# Shaping a nanobody against an IrrE N-terminal-like domain

The target is a bacterial IrrE N-terminal-like domain-containing protein.

Target sequence: MIDLDFRRKSNGVPILSKAEIETLAEMVIKDYNPKLLEEPGSLDVEDFAEGYADLEMDYKDLTHNQSILGMTVFCNCYIPIYNAEENKAEEIPVDEGTIIVDNSLLNDGQLRRGRFTLGHEISHWLLHRHIYMIDKNQLSLFDFLPNDTQPVIKCRSTDIENSGKRQFETDDDWMEWQADYMASALLMPKKAFTRAVKEKFKAMGLKKDYFEVGTDFELNLRAEVLPYELADLFDVSVTAVRIRLKGLNFIRKQQENNQSLFG

Starting nanobody, numbered sequentially along its chain: QWQLVESGGGLVQAGGSLRLSCTASGFTVSTRHMGWYRQTAGNEREWVAFILIDGSLIYADSVKGRFTISRDNAKNTVYLQMNSLKPEDTAVYYCATIISIATFSLSWGQGTPVTVSS

Structure prediction before any mutation:
Amino acid sequence: MIDLDFRRKSNGVPILSKAEIETLAEMVIKDYNPKLLEEPGSLDVEDFAEGYADLEMDYKDLTHNQSILGMTVFCNCYIPIYNAEENKAEEIPVDEGTIIVDNSLLNDGQLRRGRFTLGHEISHWLLHRHIYMIDKNQLSLFDFLPNDTQPVIKCRSTDIENSGKRQFETDDDWMEWQADYMASALLMPKKAFTRAVKEKFKAMGLKKDYFEVGTDFELNLRAEVLPYELADLFDVSVTAVRIRLKGLNFIRKQQENNQSLFG
Amino acid sequence: QWQLVESGGGLVQAGGSLRLSCTASGFTVSTRHMGWYRQTAGNEREWVAFILIDGSLIYADSVKGRFTISRDNAKNTVYLQMNSLKPEDTAVYYCATIISIATFSLSWGQGTPVTVSS
């Protein structure tokens, strides 16, 4: 697995732009399987997690109401799960370097959401694991003080509904955004995705490198249905493709592009 | 073999309502983008409404607020509810599905005629 290098805040939270995340994702995909940069294709997320990132994967009922769909375990800890057979919560031991995905994502119609959830949790491991790692080879005199050292276990939760409430909500929001964007860039690498989009535009006879959606019905309908073909190429949800297309500026609204006028 | 069969057309007074049905065989309507076109004599077919795989609805401006597209997956059927009908809505209505986005090719039913009298 390639070592990623990027700037961090003093608390370890990465300082990353969209463009930097695109570059990091392409470096990772190039090291894992460079063909996925050149040709549209489906990332084997399970092999990527287990074979490349050396992660363990597990499937559990994380909550009774599916409010949590995935979890990355950065340190050995106990996590709460829902035991559906006995209709009760229980705590299980989980090793560092484990990704847990909610069982509901194995259902028909949820498999692509499950792949994105895996990508999101793998991205937490790639970008955020250093925040939660302790130096097991060093002891300090502070280890002899009566302190709670629980801060090194980030995935541990005593209340599933409060699992998203950490010491810095703004920093947690940034890390969730980084994991989402990195997952998108791993599953749909910019180079391969751009190539696939341009090939579709060429096949449609589109003269521009983007859809301009407005009053032309056939163009608008093509722009609405194109994500379904791209979703099949990369084996992701249509929603994920729509977000990617908009984020890479392949779809633009006519009247929103005139915001340069001060009226 | 894919097949689309429209029904529910007929003669109706202006301001009235009709519900068109499109029953599919050979595929499941929830796995396809389904829509309605209409054609007046001497003109090309024009788009009316679409329901996408994810349930998103798209309407032509001329029918917004008056027409509603829906589907019933259990009956493998797509509906077009047409309210506040006008003489300009007189056409043969065709159920359609998109076969290829790249070539914008469609598969059609046989059509059901709708006549709106003034």

All structures and binding effects described here are computed, and none is measured.

## CDR1 and CDR2 along target Leu221 to Asp232

The predicted verdict on His33Ala is reduced binding. In the starting design, the first incumbent, His33 of CDR1 rests against target Val225 and Tyr228. The alanine variant cannot be placed reliably on the target, perhaps because a methyl group cannot fill the ring's space.

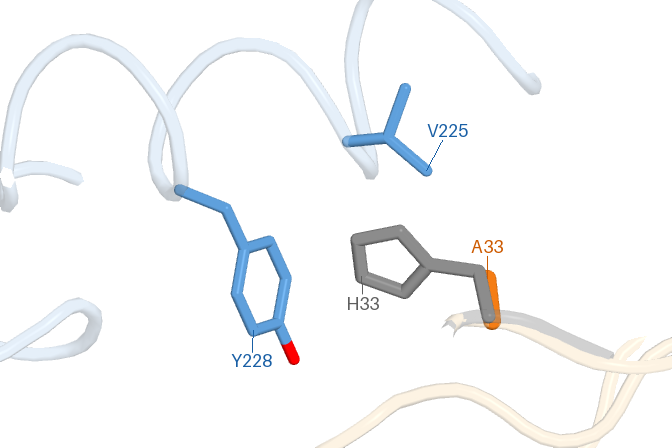
His33Ala laid onto the earlier pose, with the old side chain gray, the new one orange, and target Val225 and Tyr228 blue. These views use one predicted model apiece and draw its polar contacts as dashes; a bond that most other predictions lack is treated as absent in the text.

It would seem that Ile53Asn leaves predicted affinity lower. Ile53 of CDR2 only grazes target Tyr228, yet with asparagine no dependable binding arrangement emerges. So slight a contact does little to explain the loss.

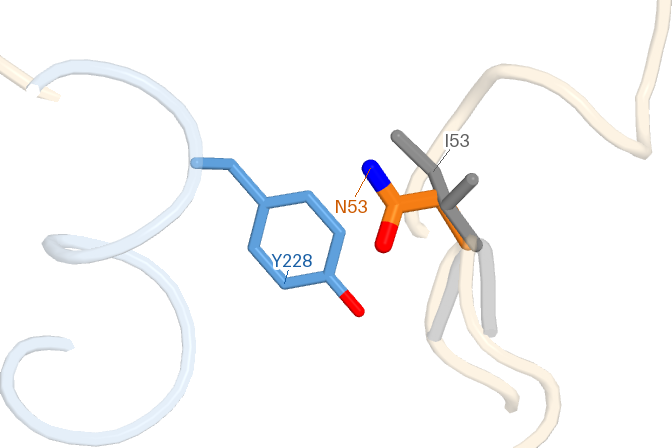
Ile53Asn laid onto the earlier pose, beside target Tyr228.

Carrying Ile53Arg, the binder is expected to attach far more firmly. Arginine lies against target Tyr228 and forms a salt bridge with target Asp232. Its long stem and positive tip probably suit this aromatic and acidic pair well enough to outweigh repulsion from nearby target Arg112. This variant becomes the incumbent.

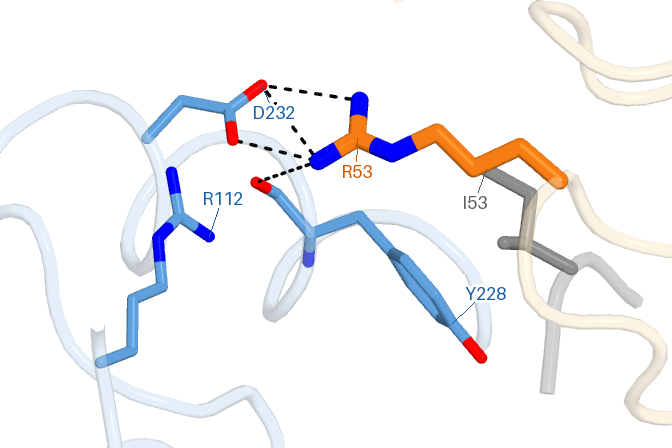
Ile53Arg with target Arg112, Tyr228 and Asp232.

Phe50Met on the binder: modelled binding is down against the incumbent. Both side chains contact target Leu221 from CDR2, and the variant even gains CDR3 contacts with target Ala203 and Met204. The contacts do not explain the decline, though a rigid ring may fit better than flexible methionine.

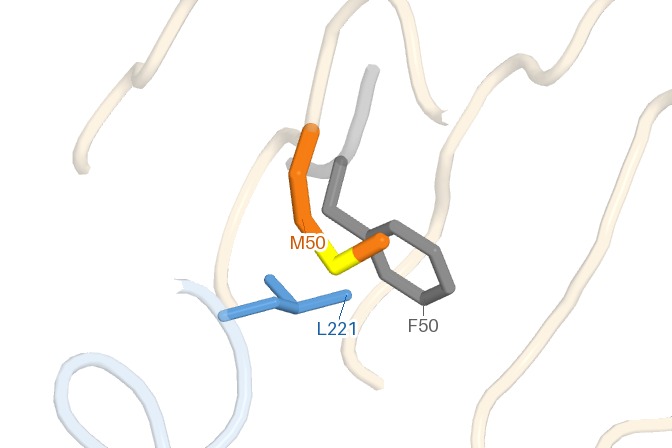
Phe50Met with target Leu221.

## The loops around target Val225 and Tyr228

Should His33Asn, Arg53Tyr and Ile101Leu be made together, recognition is predicted to deteriorate sharply. In the incumbent, His33 meets target Val225 and Tyr228, Arg53 pairs with target Asp232, and Ile101 of CDR3 touches target Val225 and Glu229. The variant yields no trustworthy complex. Losing the positive charge may matter, but no single substitution can be blamed.

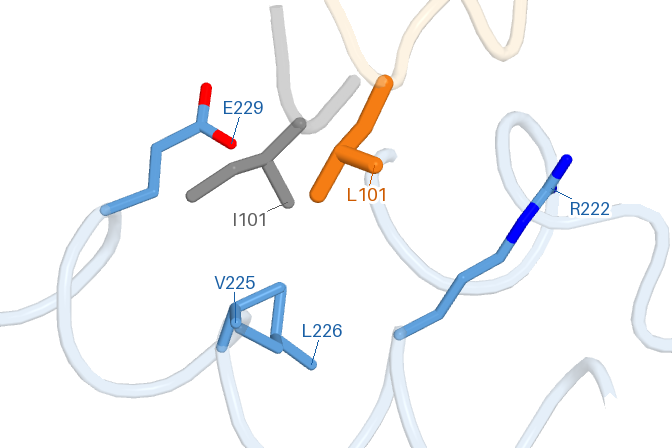
Ile101Leu laid onto the earlier pose, with target Arg222, Val225, Leu226 and Glu229.

The computed verdict on His33Leu is greatly reduced binding. Histidine's seat on target Val225 and Tyr228 gives way to an uncertain placement of the binder. Since both alanine and leucine fall short, the site may need the flat shape or polarity of histidine's ring.

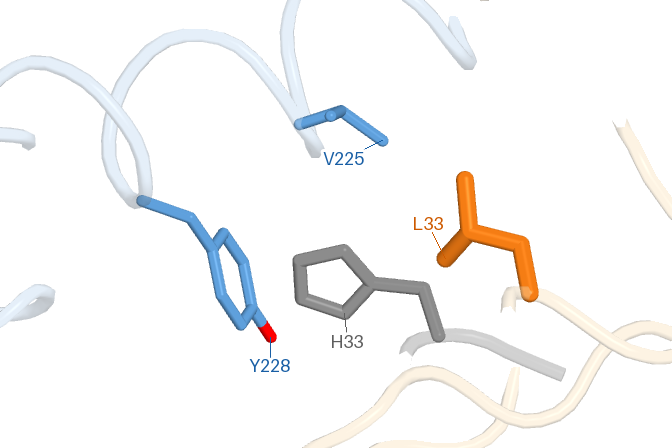
His33Leu with target Val225 and Tyr228.

## CDR2 beside target Leu221 and Glu224

It would seem that Ile58Glu leaves computed affinity much lower. The binder's Ile58 leans on target Glu224, whereas the variant finds no convincing position. Placing one negative charge beside another is a plausible cause.

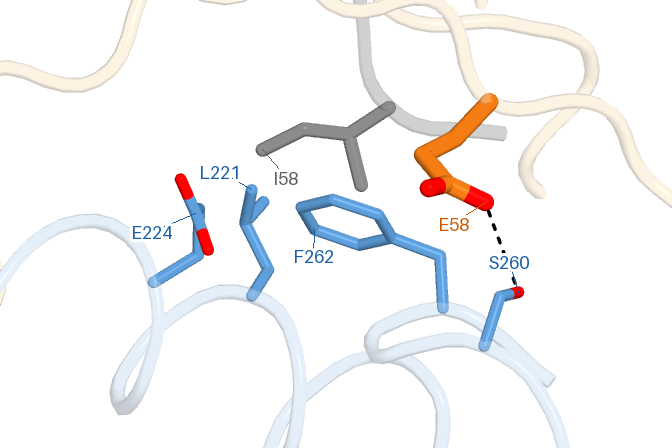
Ile58Glu with target Leu221, Glu224, Ser260 and Phe262.

Carrying Phe50Trp, the binder is predicted to attach with about equal firmness. Tryptophan keeps the contact with target Leu221 and reaches target Phe217, while CDR3 gains contacts with target Arg222 and Ala203. However, binder Trp47 loses its hydrogen bond to the target's Phe217 backbone and its contact with Leu221, and binder Ile58 leaves target Glu224. Gains and losses appear to cancel, and Phe50 stays.

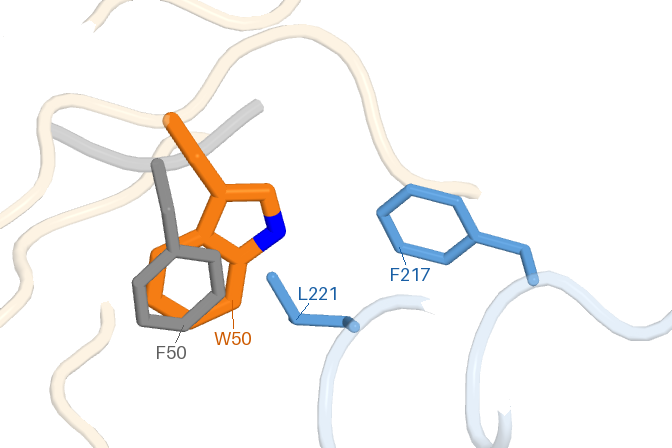
Phe50Trp with target Phe217 and Leu221.

## CDR3 and CDR2 along target Arg222 to Asp232

Ile101Pro on the binder: predicted binding is up against the incumbent. Isoleucine touches target Val225 and Glu229, while proline keeps only Glu229. Contacts alone do not account for the gain, but proline restricts the backbone and may hold CDR3 in a suitable shape. The incumbent now carries Arg53 and Pro101.

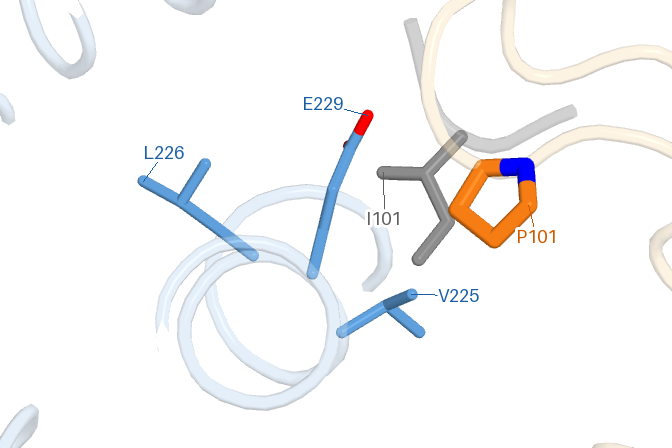
Ile101Pro with target Val225, Leu226 and Glu229.

Should Arg53Ile be made, recognition is expected to deteriorate greatly. This reversion removes the side chain that rests on target Tyr228 and pairs with target Asp232, and the modelled complex becomes unreliable. Arginine's advantage thus holds with Pro101 present, which supports a role for the salt bridge.

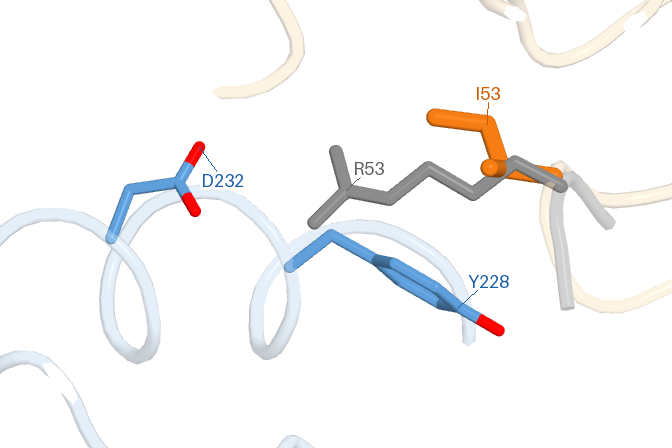
Arg53Ile with target Tyr228 and Asp232.

The modelled verdict on Phe104Gln is much weaker binding. In the incumbent, Phe104 of CDR3 lies against target Leu221 and Arg222, but with glutamine the binder's position is unresolved. A polar amide probably cannot replace a broad ring against leucine and the hydrocarbon stem of arginine.

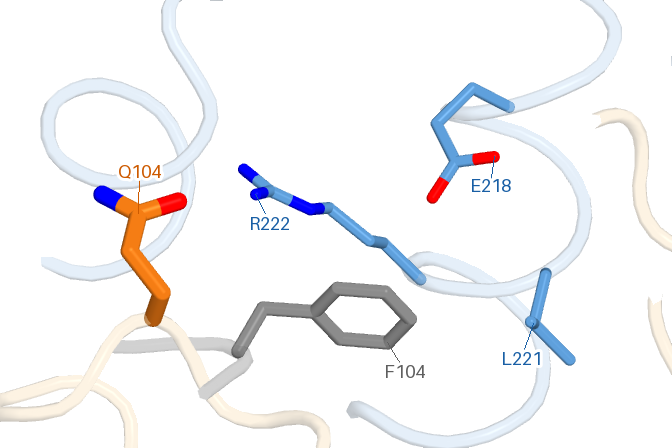
Phe104Gln laid onto the earlier pose, with target Glu218, Leu221 and Arg222.

## Target Tyr228 and its surroundings

It would seem that Leu52Val leaves predicted affinity far lower. Valine, like leucine, contacts target Tyr228 from CDR2, but the binder shifts. Its His33 leaves Tyr228 and, along with its Arg53, engages target Glu229, while its Ser56 settles against Tyr228. Framework Tyr37 and Trp47 lose their hydrogen bonds to target Glu218 and Phe217, respectively. Leucine's extra reach may therefore keep the wider interface aligned.

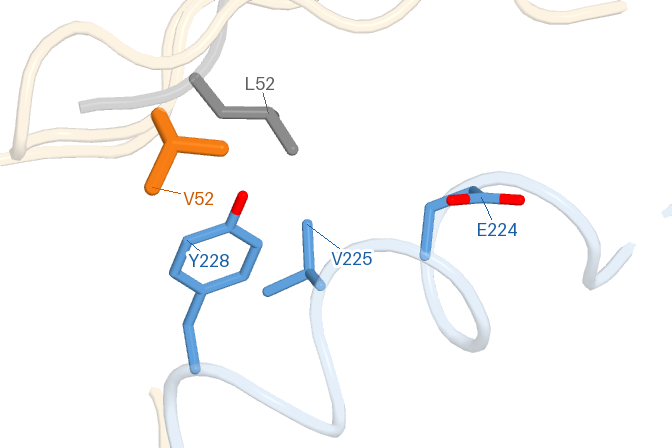
Leu52Val with target Glu224, Val225 and Tyr228.

Carrying Asp54Pro, the binder is expected to attach less firmly. Asp54 of CDR2 both touches and hydrogen-bonds to target Tyr228. Proline keeps only the packing, and binder Arg53 no longer sits close to target Arg112. The missing bond may contribute, or proline may constrain this loop unfavorably.

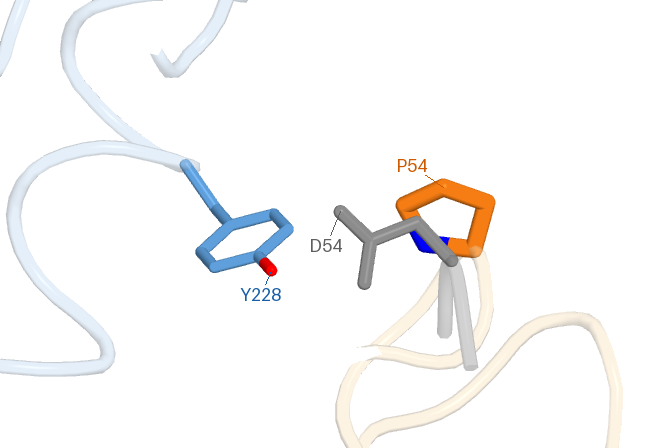
Asp54Pro with target Tyr228.

Ser56Gln, Ile58Leu and Ser105Thr on the binder: computed binding is roughly flat against the incumbent. Where Ser56 of CDR2 only brushes target Tyr228, the longer glutamine hydrogen-bonds to it and to target Arg242. Leu58 keeps isoleucine's contact with target Glu224 but not with Leu221, and CDR3 position 105 has no lasting contact either way. Added hydrogen bonds do not guarantee a net gain, and the incumbent stands.

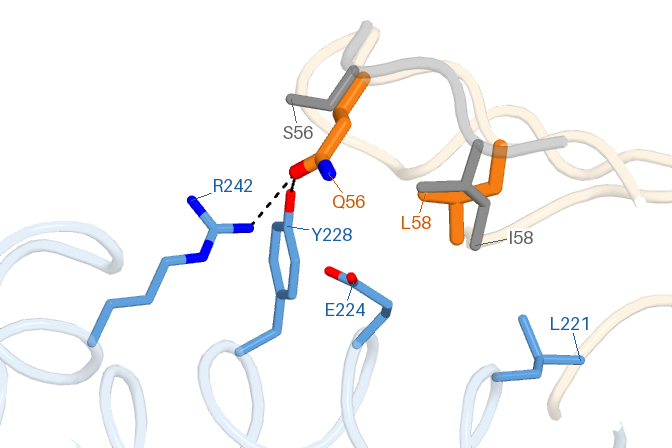
Ile58Leu and Ser56Gln with target Leu221, Glu224, Tyr228 and Arg242.

Should Asp54Glu, Ser56Gln and Ala102Ser be made together, recognition is predicted to improve. Glu54 rests on target Tyr228 without aspartate's hydrogen bond, while Gln56 bonds to target Glu224, Tyr228 and Arg242. In CDR3, Ser102 gives up alanine's backbone hydrogen bond to target Glu229 and only skims that residue and target Lys200, Ala203 and Arg222. Binder Tyr37 also loses contact with target Leu221. The glutamine network may help, but no variant isolates it. All three substitutions enter the incumbent.

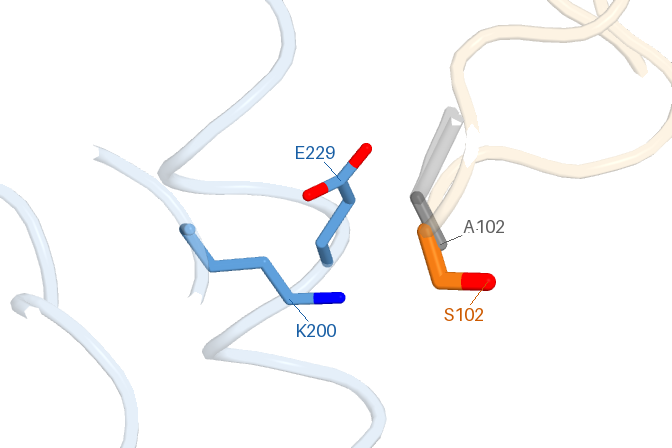
Ala102Ser with target Lys200 and Glu229.

The predicted verdict on Ile58Leu alone is essentially unchanged binding. Both isomers lie against target Glu224, suggesting that the exact branching of this uncharged side chain matters little. The incumbent keeps Ile58.

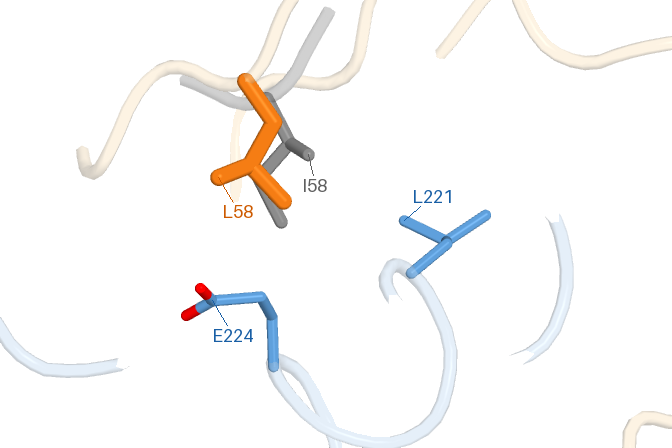
Ile58Leu with target Leu221 and Glu224.

## The interface as a whole

The best design carries Ile53Arg, Asp54Glu, Ser56Gln, Ile101Pro and Ala102Ser. It is predicted to bind far better than the starting nanobody, and its interface is modelled with confidence.

Final sequence: QWQLVESGGGLVQAGGSLRLSCTASGFTVSTRHMGWYRQTAGNEREWVAFILREGQLIYADSVKGRFTISRDNAKNTVYLQMNSLKPEDTAVYYCATIISPSTFSLSWGQGTPVTVSS

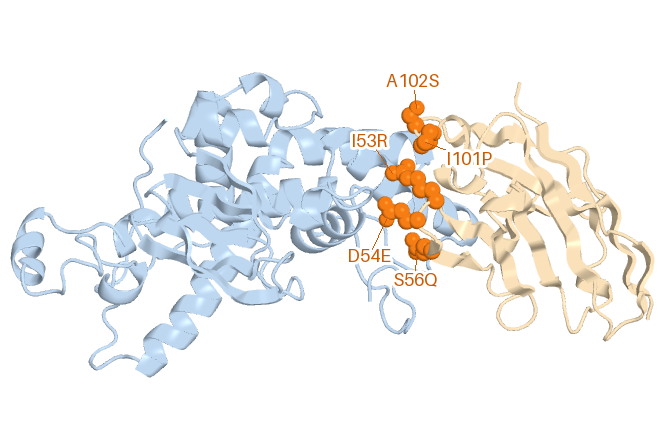
The final complex, with the target pale blue, the binder pale orange, and side chains that differ from the start as orange spheres.

The predictions favor a binder that covers the target's helical surface from Phe217 to Asp232. Around target Val225 and Tyr228, they prefer histidine at binder position 33 and leucine at 52, with arginine at 53 reaching target Asp232. Aromatic side chains at binder positions 50 and 104 suit target Leu221 and Arg222, and an aliphatic one at 58 suits target Glu224. Binder Trp47 and Ala60 rest on target Phe217, and binder Ile98 on target Val225, though no alternatives are tried there. Proline is favored at binder position 101, and Glu54, Gln56 and Ser102 are favored as a set.

In the binder, the predictions argue against removing the rings at 33, 50 or 104, shortening Leu52, giving up Arg53, putting proline at 54, or placing a negative charge at 58.